Side-chain preferences of a minibinder against ribosomal protein uS17

A lysine on a loop beside a methionine marks one end of the binding site on bacterial uS17, the small-subunit ribosomal protein that was the target of an 88-residue minibinder. All structures and binding outcomes described here were computed, and none was measured in an assay.

Target sequence: MKRNKRKVLQGIVLSNKMNKTVVVSVSRKFRHPKYEKLIEKRKKYYAHSENKNLEIGSIIKIMECRPISKIKRWRVIEG

Starting binder: MARIIYLVNRMIRILKEVSKKEKYRTPANTMIDYLEVSRDLVMRSSDSDEENRRYMIRVARAIIKKFDEYRDEREFREVFRNLEMIIQ

The two are predicted to dock like this:
Amino acid sequence: MKRNKRKVLQGIVLSNKMNKTVVVSVSRKFRHPKYEKLIEKRKKYYAHSENKNLEIGSIIKIMECRPISKIKRWRVIEG
Amino acid sequence: MARIIYLVNRMIRILKEVSKKEKYRTPANTMIDYLEVSRDLVMRSSDSDEENRRYMIRVARAIIKKFDEYRDEREFREVFRNLEMIIQ
């Protein structure tokens, strides 16, 4: 069995206004080591997408890929 | 477009206060993400005001659809009112 070596993240489409690029919000939750409560951190990613009509608000997956540009190192894959 | 940006900034201010409550933190912060990204893109856009308005309407509709369960919560009442004003 072979495992995928590239990172896959799941997030929410924030914008599809850019040409062939979607802005995706990826949320991480972890436990504060001192207060025993959940902390949420969110990060925005720019992902390549050939689908210009990805719906804002949809949940999708992005995969790390060879750099397409200086800021675009991610690609939309099936959600 | 100035009116839409005013409404967006007002909603972000409200949502930042709402996000202080643990119960609402995730939904409020997610709404802020949508609003801040869309605002910044529209303000930098060379598109016409009509095109940018249509985009903001799509954003507002997406927020309403995704967060409909919060529509009746007191803390979100004004936010949903402002979203509706953007649409109509």

The binder's second and third helices lay across the target's strands, meeting hydrophobic Leu14 and Val23, basic Arg42 and Lys44, and the loop residues Lys17 and Ile56. Each design altered the binder and was compared with the reference, meaning the best design up to that point.

The first design carried Ser38Asp, at a second-helix position with no steady target contact. The edit was predicted to benefit binding, and it became the reference. Asp38 lay against target Ser15 and hydrogen-bonded to it, while binder Val42 gained contact with target Lys17 and binder Tyr55 with target Ile56. The carboxylate probably supplied an anchor that the shorter serine could not.

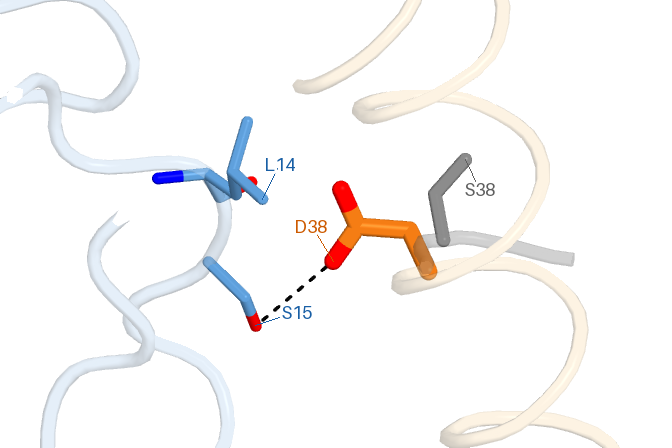
Ser38Asp beside target Leu14 and Ser15, with the old side chain in gray, the new one in orange and target residues in blue. Throughout, dashed lines are the polar contacts of just the one model drawn; the description keeps to bonds found in a majority of the models.

Val42Ile enlarged a side chain resting on target Lys17. The computed verdict was neutral, and the reference stayed. Isoleucine kept the same contact, so its extra carbon apparently added little.

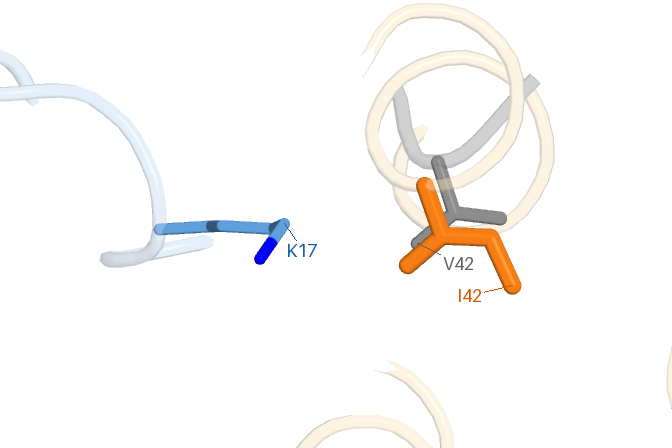
Val42Ile beside target Lys17.

Thr30Ile replaced a threonine that hydrogen-bonded to target Arg42. Under this edit, predicted binding was essentially unaffected, and threonine was retained. Isoleucine only grazed target Ile12 and Arg42, suggesting that the hydrogen bond was worth little or that these faint contacts offset its loss.

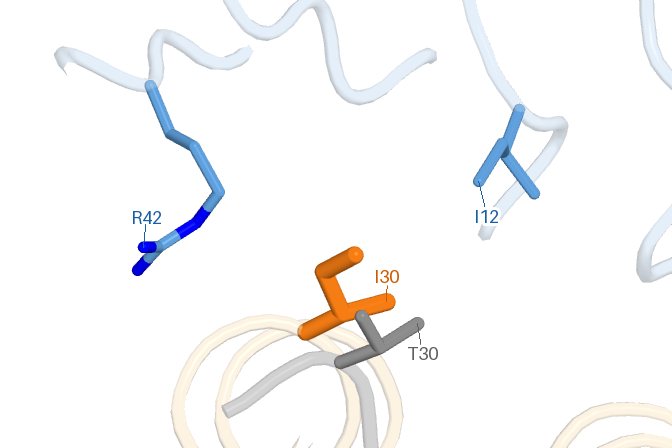
Thr30Ile with target Ile12 and Arg42.

Val37Met + Leu41Gln changed a valine nestled against target Leu14, Val23 and Lys44, and a leucine lying on target Lys17 and Met18. For this binder, the modelled association was strongly disfavored, and the pair was discarded. No reliable bound arrangement emerged. Methionine may have crowded the valine's niche, or glutamine may have weakened the nonpolar contact, but the effects could not be separated.

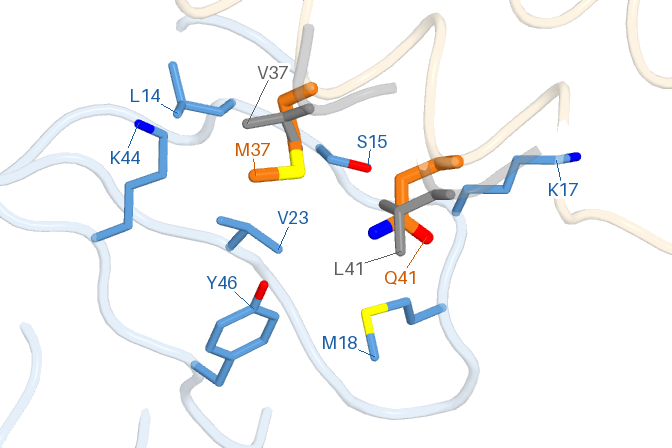
Val37Met + Leu41Gln among target residues including Leu14, Lys17, Met18, Val23 and Lys44.

Asn29His + Asp38Gly altered an asparagine that brushed target Arg42 and the aspartate bonded to target Ser15. The pair was predicted to make the binder stick far less tightly and was dropped. The binder could not be placed with confidence. Glycine removes the Ser15 bond and tends to destabilize helices, a plausible cause, although the histidine may have contributed.

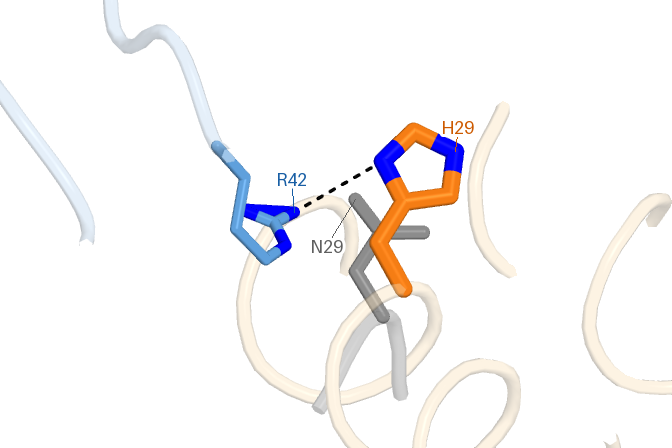
Asn29His beside target Arg42.

Asp47Glu lengthened a binder loop residue that formed a salt bridge with target Lys17. In terms of predicted binding, it was neither a gain nor a loss, and aspartate stayed. Glutamate preserved the bridge, presumably because two flexible side chains could absorb the added length.

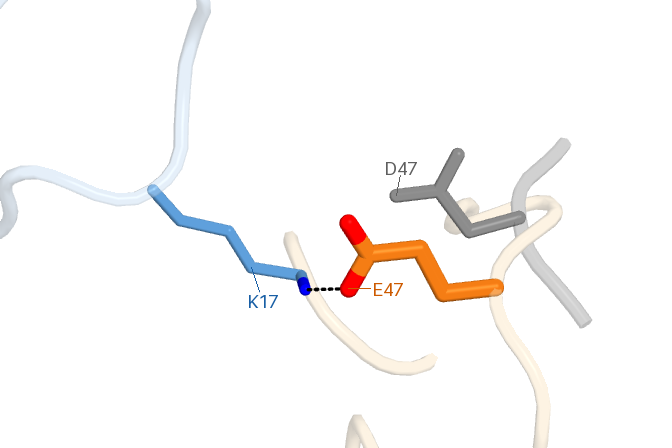
Asp47Glu beside target Lys17.

Asp47Gln + Val59Ala neutralized that same partner of target Lys17 and shortened a third-helix valine in slight contact with target Ile56. The combination was predicted to be highly detrimental and was rejected. Its position on the target was uncertain. Loss of the salt bridge was a likely factor, though the smaller alanine could also have mattered.

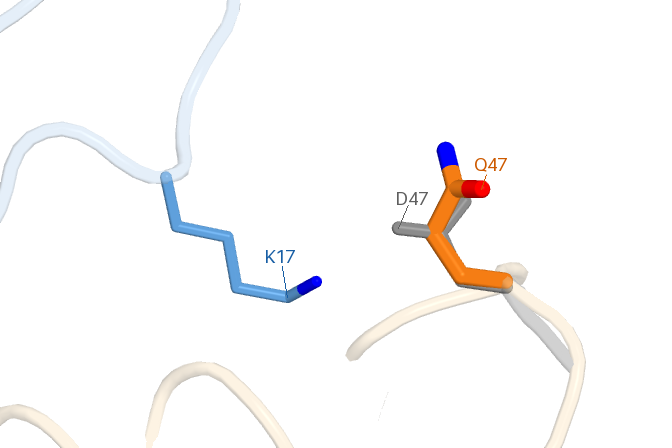
Asp47Gln near target Lys17, with the variant laid onto the earlier design's pose.

Tyr55Lys replaced a third-helix tyrosine that hydrogen-bonded to target Ser15 and the backbone of target Asn16, and leaned on target Lys17 and Ile56. The computed verdict was a large loss, so tyrosine stayed. No dependable complex was obtained. Lysine removed the ring and probably brought an unwelcome positive charge near target Lys17.

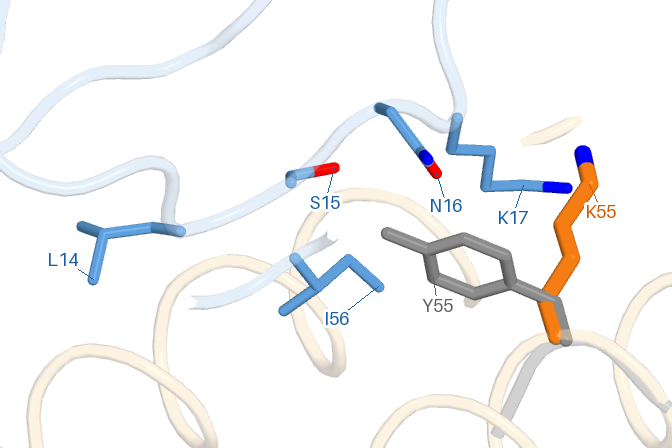
Tyr55Lys near target Ser15, Asn16, Lys17 and Ile56, with the variant laid onto the earlier design's pose.

Tyr55His exchanged the same tyrosine, with its contacts to target Ser15, Asn16, Lys17 and Ile56, for a smaller ring. Predicted binding was better, and this design became the reference. Histidine kept only the contact with target Lys17, so the contacts did not explain the gain. A compact, largely uncharged ring may simply have fitted this loop better.

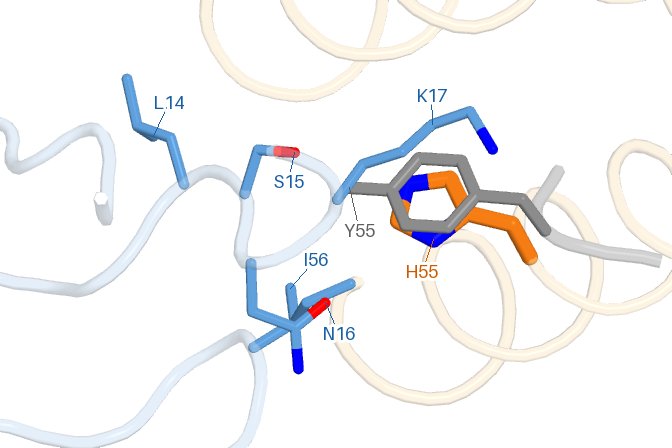
Tyr55His with target Ser15, Asn16, Lys17 and Ile56.

Lys16Arg changed a residue of the binder's first helix that had no lasting contact with the target. The modelled association was on par with the reference, which was kept. Arginine likewise stayed clear of the target and conserved the charge, which probably explained the indifference.

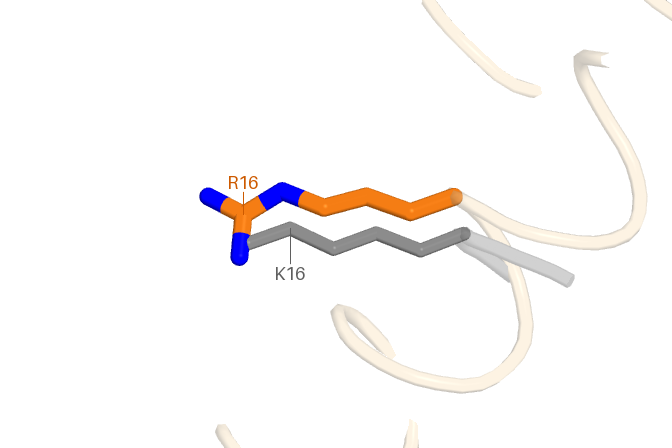
Lys16Arg, with no target residue close enough to be drawn.

Tyr34Ile + Lys66Arg replaced a tyrosine spread over target Ile12, Leu14, Ile56 and Gly57, and a lysine that skimmed target Ile12. The pair was predicted to make the binder stick more tightly, and both edits entered the reference. Ile34 sat against target Leu14 and Ile56, while Arg66 reached target Gly57. Binder Thr30 now met target Ile12, binder Val59 settled on target Ile56, and binder Lys65 formed a salt bridge with target Glu55, although binder Asp33 lost its contact and salt bridge with target Lys44. The helices may have reseated around the smaller isoleucine, but neither edit could be credited alone.

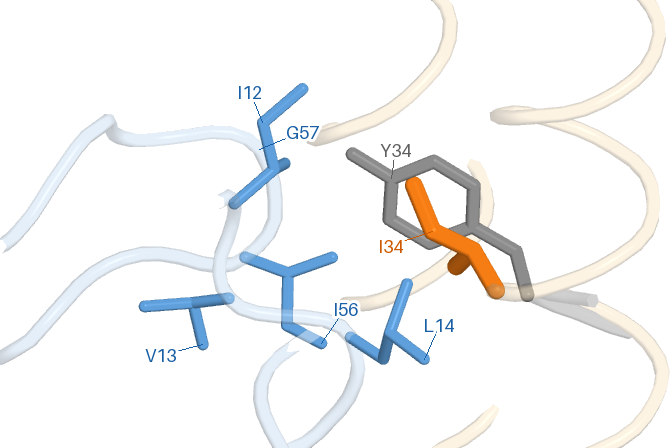
Tyr34Ile with target Ile12, Val13, Leu14, Ile56 and Gly57.

His55Gln + Ala62Leu changed the histidine on target Lys17 and the alanine on target Ile56. In predicted binding, this was a long step backward, and it was not carried forward. Both new residues kept those partners, and binder Asp33 gained a hydrogen bond to target Ser25. However, binder Asp38 lost its hold on target Ser15, and binder Val42 left target Lys17. The bulkier leucine or the loss of the ring may have shifted the binder away from that loop.

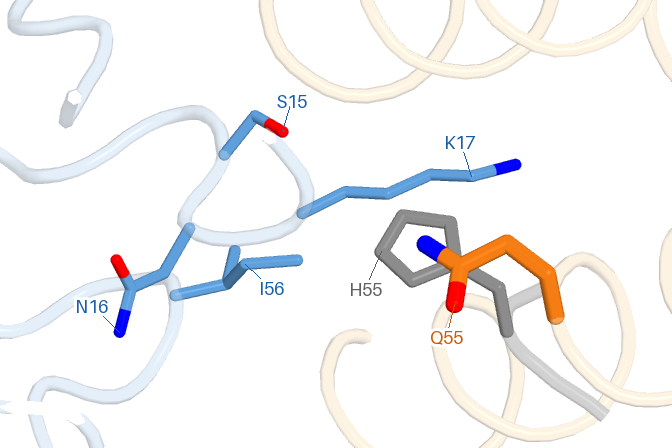
His55Gln with target Ser15, Asn16, Lys17 and Ile56.

Ile34Asn put an amide in place of the isoleucine lying against target Leu14 and Ile56. It was predicted to be severely detrimental, and isoleucine was retained. The model found no convincing placement. This hydrophobic patch had accepted both tyrosine and isoleucine, and it probably could not compensate for burying a small polar group.

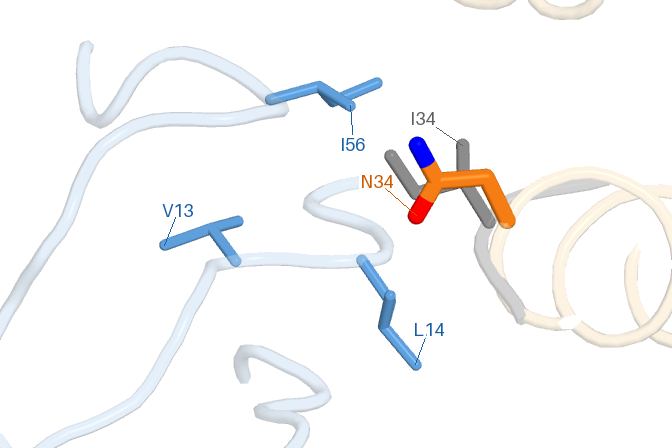
Ile34Asn with target Val13, Leu14 and Ile56.

Thr26Ser trimmed a threonine that was by then hydrogen-bonded to target Lys29. The computed verdict was neutral, leaving the reference unchanged. Serine made no persistent contact, which suggested that this peripheral bond contributed little.

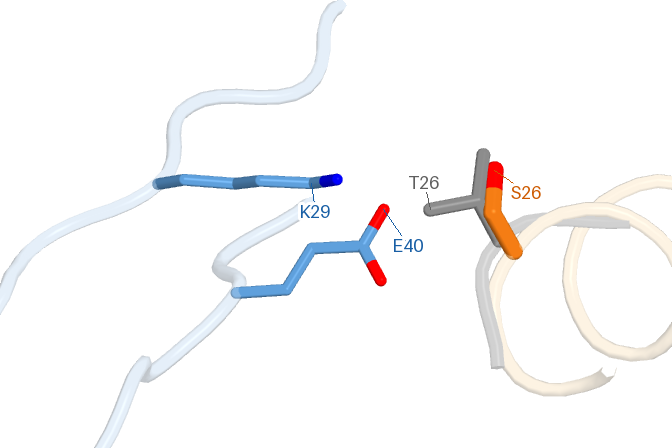
Thr26Ser with target Lys29 and Glu40.

Glu22Gln removed the charge from a residue in marginal contact with target Leu38. Predicted binding was about the same, and glutamate stayed. Glutamine made the same faint contact, so the charge appeared unimportant there.

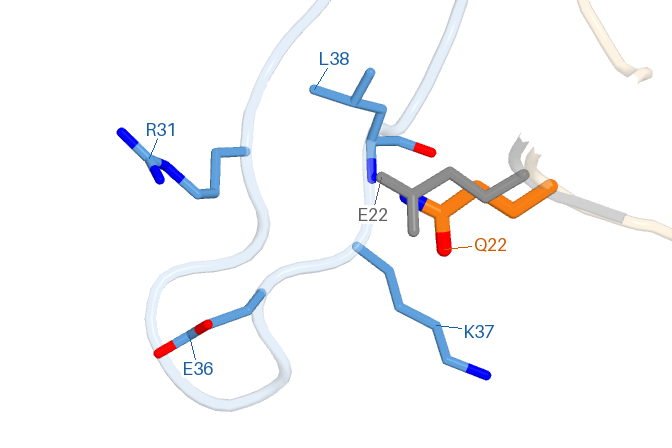
Glu22Gln with target Arg31, Glu36, Lys37 and Leu38.

Asp47Tyr substituted an aromatic ring for the aspartate salt-bridged to target Lys17. The modelled association was heavily disfavored, and aspartate was kept. Tyrosine rested on that lysine, but the bridge was gone, as were the lysine's contact with binder Leu41 and its hydrogen bond with binder Asn52. Taken with the glutamate and glutamine designs, this suggested that a negative charge at position 47 helped hold the surrounding contacts together.

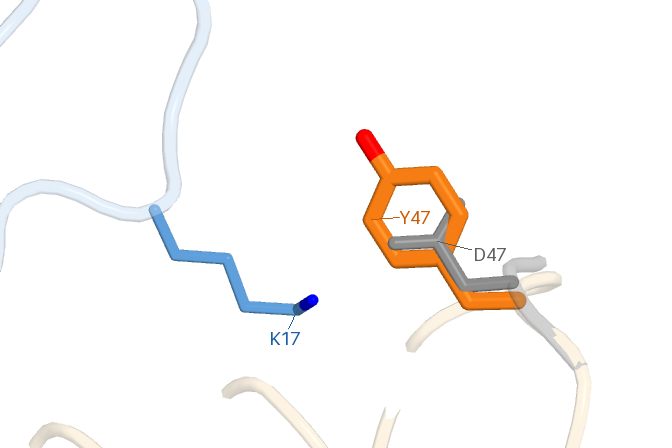
Asp47Tyr beside target Lys17.

The best design overall combined Ser38Asp + Tyr55His + Tyr34Ile + Lys66Arg. It was predicted to bind far better than the starting design, with a confidently modelled interface.

Final binder: MARIIYLVNRMIRILKEVSKKEKYRTPANTMIDILEVDRDLVMRSSDSDEENRRHMIRVARAIIKRFDEYRDEREFREVFRNLEMIIQ

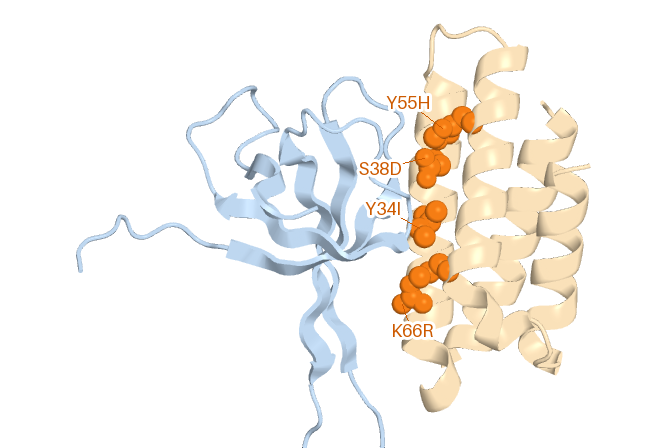
The final complex, with the target in pale blue, the binder in pale orange and side chains that differ from the start as orange spheres.

The predictions favored a binder that surrounded target Lys17, with an acid at binder position 47, nonpolar side chains at 41 and 42, a hydrogen bond from Asn52, and a compact ring at 55. Beside these, an aspartate at 38 suited target Ser15. The hydrophobic surface of target Leu14, Val23 and Ile56 was best served by isoleucine at 34, with valine at 37 and 59 and alanine at 62, although the last three were varied only in paired edits. Salt bridges from binder Asp33 to target Arg42 and binder Lys65 to target Glu55 flanked this surface but were not tested directly, and Arg66 arrived only together with Ile34. Binder positions 16, 22, 26 and 30 tolerated the substitutions tried. The predictions argued against losing the acid at 47, placing lysine at 55 or putting a small polar residue at 34. Less certainly, they also disfavored glycine at 38, glutamine at 41 or 55, and added bulk at 37 or 62.